# Swaps in a minibinder against a bacterial MIP18 family-like domain-containing protein

Target, a MIP18 family-like domain-containing protein: MRTELNEVEKRVVEELKKVKDPETGSDIVSLGLVYGMTIEGSYAEIWVSFARRLNVCPFCKAIGWTMIDKITRDIVARLEAMGFRRIKVVESINPSIAYYGGEEEG

Starting binder: SQEMKKMKEKLLSIIQDLPAKRLKRILRDFKDVVEYYKKNPYEATEEQIELSKDMIEAIEKRIAELEN

Predicted structure:
């Protein structure tokens, strides 16, 4: 994540520190899961590093997706509460992969 | 085991908050678990398979609730 954050970006980071990973109980910022963000007015795009949780083990993959969906919903709920009106959550190593706010997502 | 019971409780709580579209994707993943381990029985514990079957049942029930 960039080391030069504006005031809005700083506020978003503080809210994301309140989002816990259900598996570990630690917040997603401390875990290094937030790679970066793009914020333009009421639009927020959060870049996350979730792909490493999707192991080839079928059981682990199923657990991983369940946990990713929970974390993603928590991120979105907090950003909506901050007043963002359009939100994307995308994979850092391939931003074409959207966990929320893709082409058909509401 | 106690760890698997805690994991199941977390997963059951999580699916109550997810929309049907997300649940259908997760359902596919758990069905894939059961299908894969039928062919590869030494790669999973009985508890992992049992938990996966329980999740399938719970998710199907939840989807039915959301779409009715």

All structures and binding effects here are model predictions, and experiments might show otherwise.

## 1. Y36F+Q48E

Y36F+Q48E likely left complex formation unaffected. On the binder's second helix, F36 met target P58 as tyrosine had, and on its third, E48 still lay against target F59. Both swaps preserved side-chain length, suggesting that shape mattered more than the hydroxyl or amide.

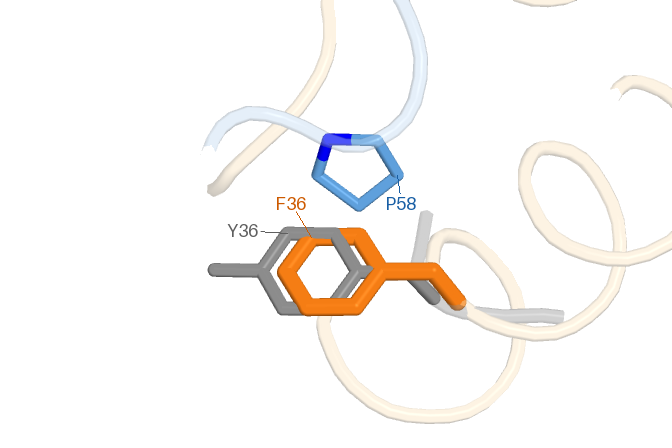
Y36F beside target P58, with the old side chain gray, the new one orange and the target's residues blue. Throughout, dashed lines are the polar contacts of just the one model drawn; the discussion ignores those that don't recur across predictions.

## 2. V33M+Y37L

Put simply, V33M+Y37L made the binder stick far less tightly in the predictions. In the second helix, V33 had rested on target P58 and F59, while Y37 only grazed that patch. The mutant could not be placed reliably, so neither the cause nor the responsible swap was clear.

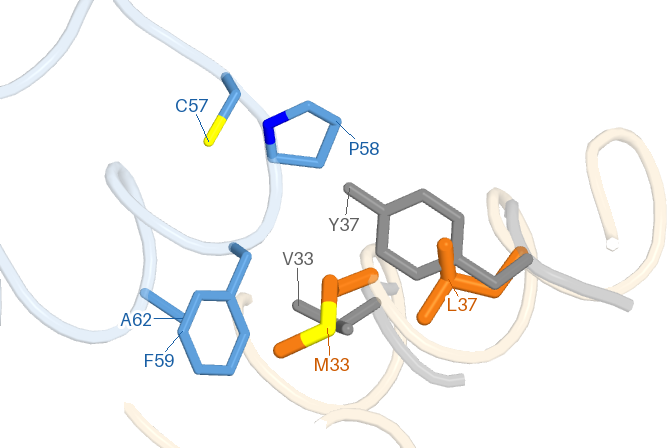
V33M+Y37L with target C57, P58, F59 and A62.

## 3. L11M+Y37Q

With L11M+Y37Q, predicted affinity fell. First-helix M11 retained leucine's contacts with target I63 and T66, while Q37 lost tyrosine's faint touch on the target. Flexible methionine may have fitted less snugly, or the aromatic ring may have been missed.

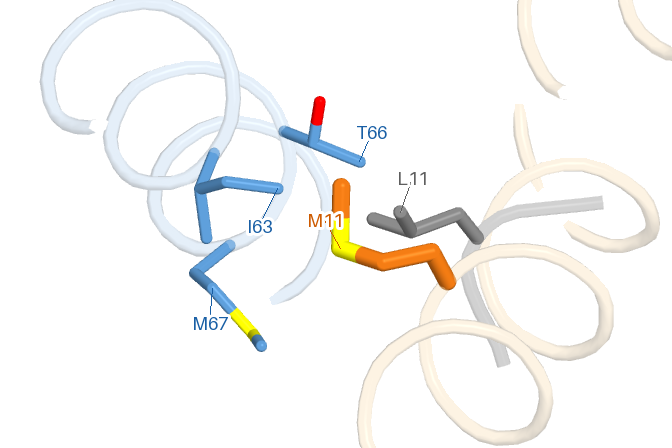
L11M with target I63, T66 and M67.

## 4. K21R

K21R probably made no difference to complex formation. Lysine, in the second helix, had brushed target E104 and E105; arginine lay against E104 and hydrogen-bonded to its backbone. A bond so near the target's presumably mobile tail may have been worth little.

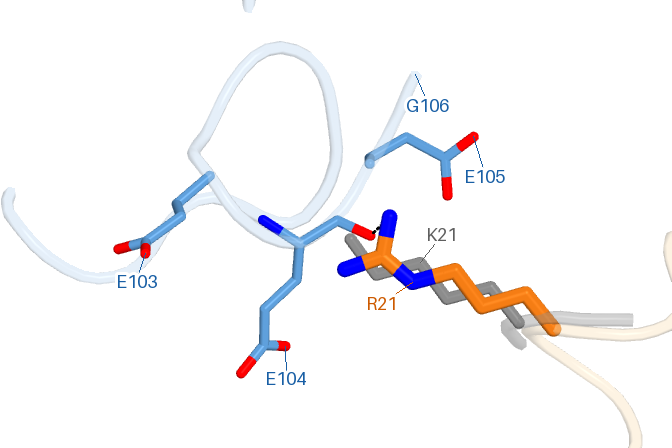
K21R with target E103, E104, E105 and G106.

## 5. R22H

The R22H mutant was predicted to stick about as tightly as before. Second-helix R22 had contacted target D69, hydrogen-bonded to the backbone of target Y99 and formed a salt bridge with target E105. Histidine merely skimmed D69, so these polar links appeared dispensable.

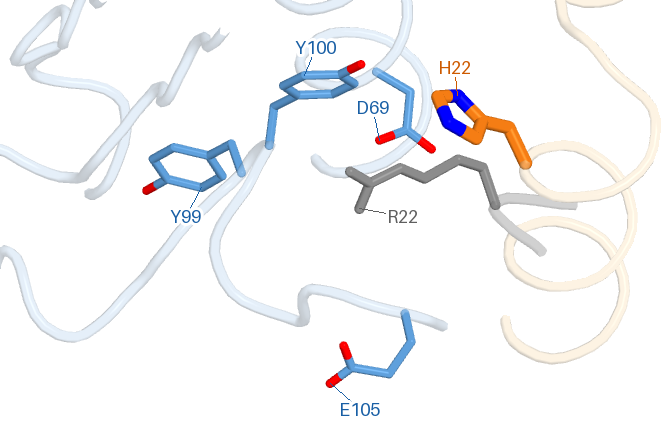
R22H with target D69, Y99, Y100 and E105.

## 6. Q48D

When the binder carried Q48D, its computed affinity dropped. Aspartate still reached target F59, but binder F30 lost contact with target I63. Since glutamate had been tolerated in mutant 1, the shorter side chain or aspartate's poorer fit to a helix seemed a likelier cause than charge.

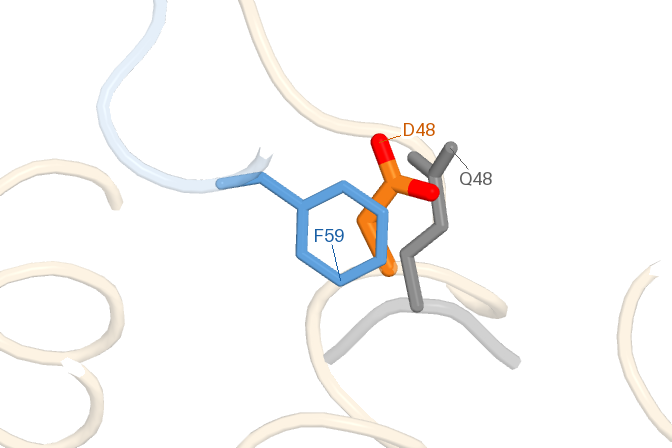
Q48D beside target F59.

## 7. S52Y

S52Y likely disfavored complex formation strongly. The small third-helix serine had sat just within reach of target F59, and no dependable bound arrangement emerged with tyrosine. The ring may have had no room between the binder's helices and the target.

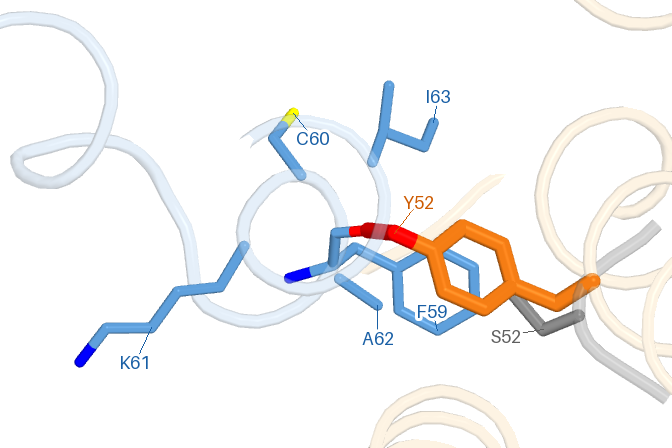
S52Y with target F59, C60, K61, A62 and I63.

## 8. K10I

K10I made the binder stick more tightly in the model, and this mutant became the template. First-helix lysine had hydrogen-bonded to the backbone of target P22; isoleucine instead nestled against P22 and M67. Binder M7 also reached target M67 and binder Y37 met target F59, though binder F30 lost target I63. Covering the nonpolar proline and methionine apparently outweighed the hydrogen bond.

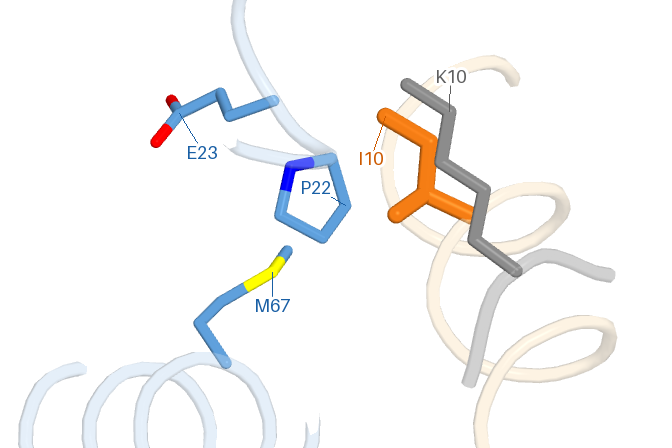
K10I with target P22, E23 and M67.

## 9. I14E+P19W

With I14E+P19W, predicted affinity held steady, and the template stayed. First-helix E14 kept isoleucine's contacts with target P22, M67 and K70 but lost T66, and binder M7 and I10 both left M67. In the following loop, W19 extended proline's contact with target R73 to V76 and Y100. A loss at one site may have offset a gain at the other, but neither swap was tried alone.

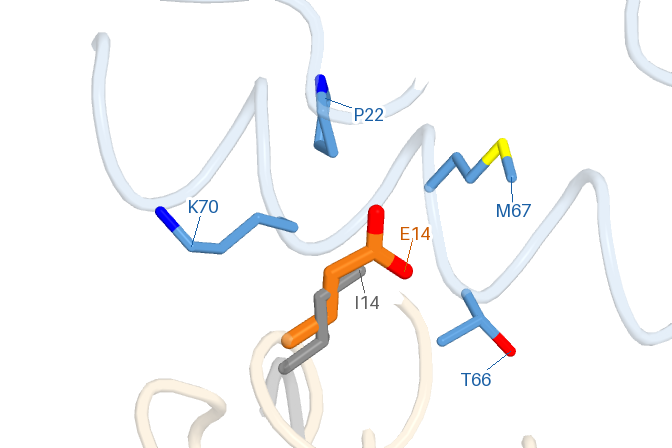
I14E with target P22, T66, M67 and K70.

## 10. Q2N+D29Q

Q2N+D29Q likely favored complex formation, and both swaps entered the template. Binder position 2 had no stable contact either way. Second-helix Q29 kept aspartate's contact with target A62 and added W65, while binder F30 regained target I63 and binder Y37 left target F59. A longer, neutral side chain against tryptophan was a plausible explanation, though D29Q was never isolated.

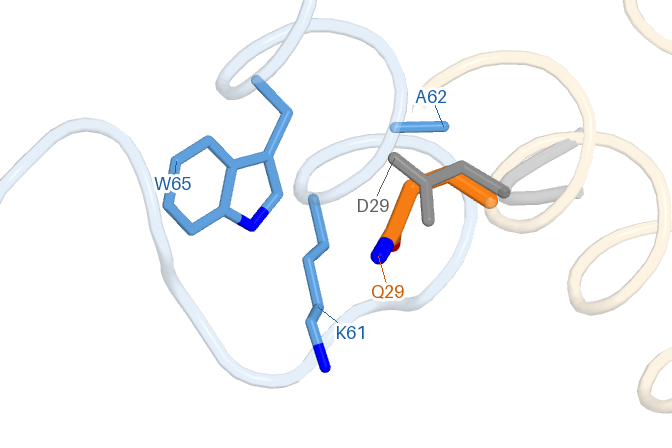
D29Q with target K61, A62 and W65.

## 11. L51W

Put simply, L51W left the modelled binder sticking far less tightly. Third-helix leucine had touched target F59, and tryptophan reached I63 as well. However, binder F30 lost target I63 and binder I14 lost target T66, suggesting that the bulky ring disturbed the surrounding fit.

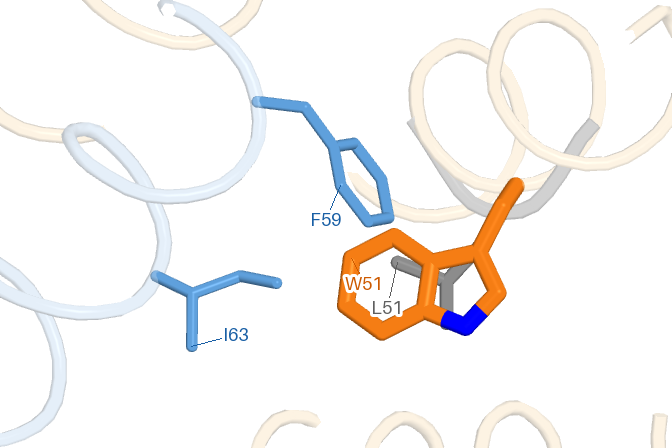
L51W with target F59 and I63.

## 12. L11S

Once the binder carried L11S, its expected affinity fell. Serine hydrogen-bonded to target T66 but gave up leucine's contact with I63. Other losses included binder D17's salt bridge with target K70. The new bond seemingly could not replace a well-fitted hydrophobic side chain.

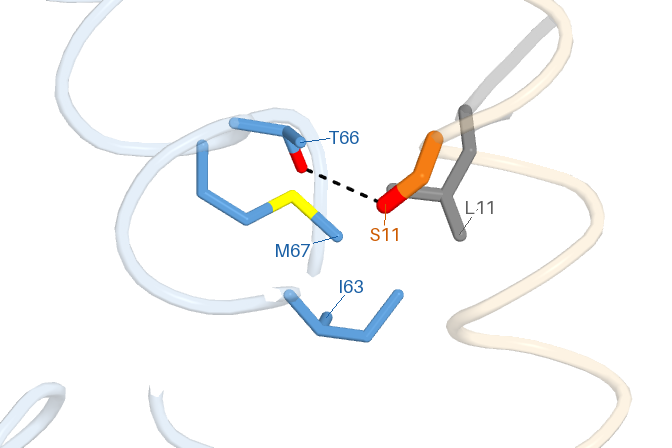
L11S with target I63, T66 and M67.

## 13. M7W+L18Q

M7W+L18Q probably disfavored complex formation. First-helix W7 met target E23, I63 and M67 just as methionine had, but binder I14 lost M67. In the loop, Q18 traded leucine's contact with target D69 for glancing ones with D69, K70 and R73. Crowding at position 7 or lost nonpolar bulk at 18 could have been responsible.

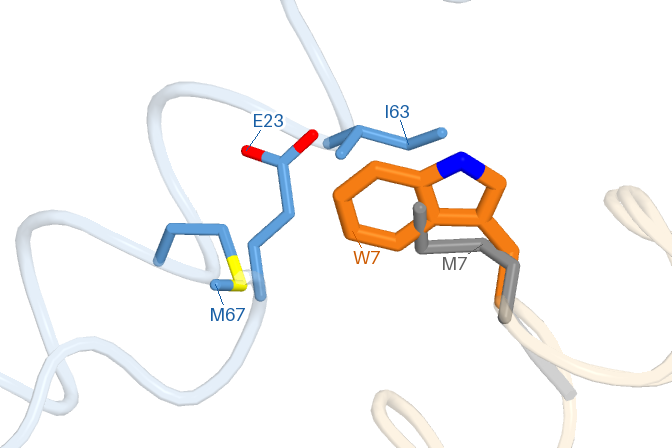
M7W with target E23, I63 and M67.

## 14. Q29P+Y36R

The Q29P+Y36R mutant was predicted to stick less tightly. Binder P29 kept target A62 but lost W65, and binder R36 still touched target P58. Proline may have distorted the second helix, and arginine may have covered P58 less well than a ring; their effects were not separated.

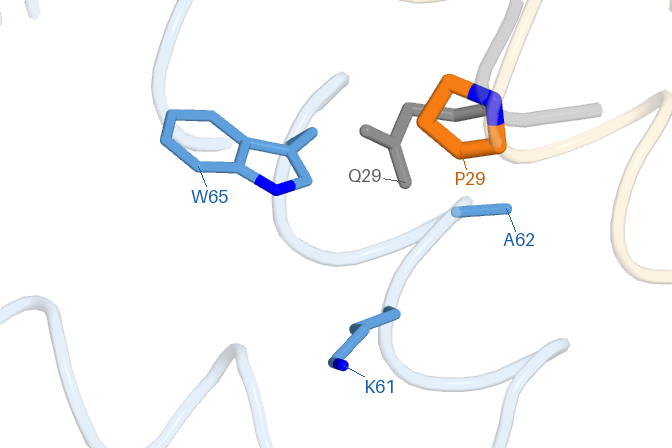
Q29P with target K61, A62 and W65.

## 15. P19S

With P19S, computed affinity rose, and the swap joined the template. Serine dropped proline's contact with target R73 and made no lasting one of its own, while binder D17 settled against R73. A more flexible loop may have let the end of the first helix seat better.

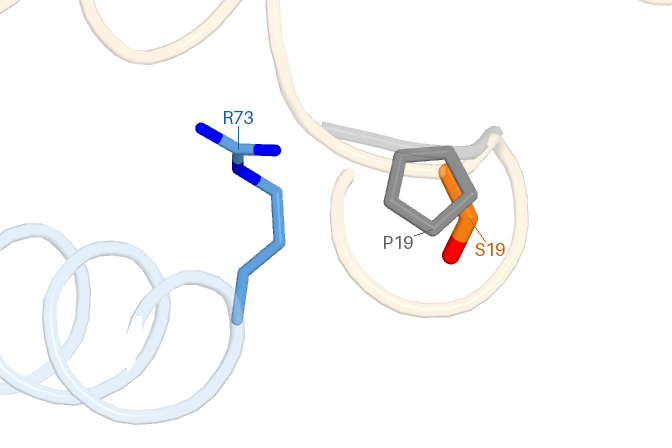
P19S near target R73.

## 16. E46D

E46D likely left complex formation unchanged and was not kept. Neither acid at this third-helix position held any contact with the target, consistent with the lack of effect.

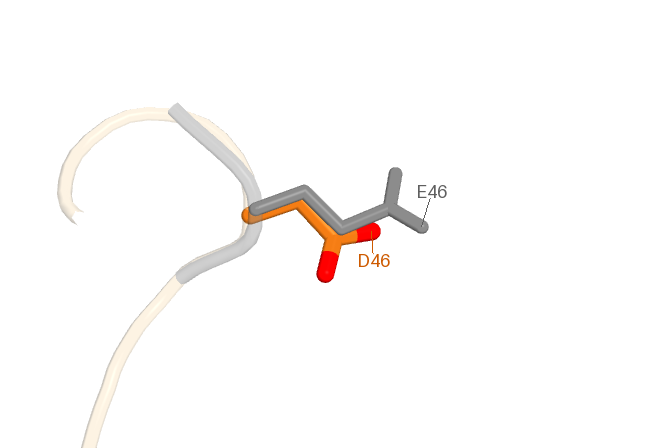
E46D, with no target residue close enough to draw.

## The final design

The best design was mutant 15, carrying Q2N+K10I+P19S+D29Q. It was predicted to bind far better than the starting binder, with a confidently modelled interface.

Final binder: SNEMKKMKEILLSIIQDLSAKRLKRILRQFKDVVEYYKKNPYEATEEQIELSKDMIEAIEKRIAELEN

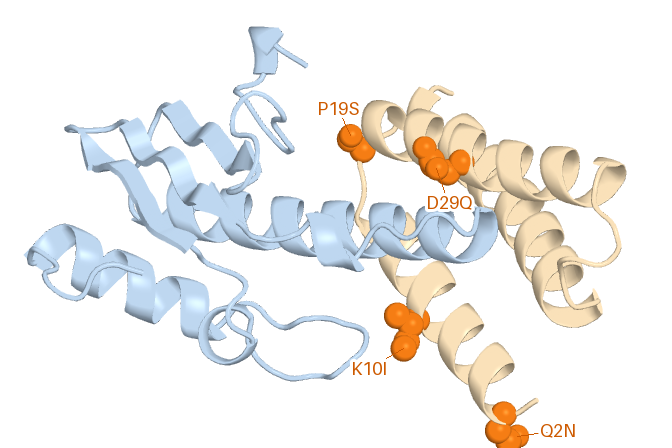
The whole final complex, with the target pale blue, the binder pale orange and the side chains that differ from the start as orange spheres.

## What the predictions favored

The predictions favored a close, largely nonpolar fit along the target helix from P58 to R73 and over its P22 loop. Binder M7, I10, L11 and I14 covered target P22, I63, T66 and M67, with single swaps supporting isoleucine over lysine at 10 and leucine over serine at 11. Binder M4, F30, V33, Y36, Q48 and L51 surrounded target P58, F59, A62 and I63. Position 36 accepted either phenylalanine or tyrosine, and 48 suited glutamine or glutamate.

At the edges, the favored design had neutral Q29 against target W65 and serine at loop position 19. Binder D17 formed salt bridges with target K70 and R73, and binder R22 and R25 with target D69, although R22 was replaceable and an added hydrogen bond from position 21 brought no predicted gain.

The models argued most clearly against large aromatics at binder positions 51 and 52, serine at 11 and aspartate at 48. V33M+Y37L, L11M+Y37Q, M7W+L18Q and Q29P+Y36R were disfavored as pairs, the first severely. Overall, the predictions rewarded side chains sized to the target's nonpolar surface more than added bulk or extra hydrogen bonds.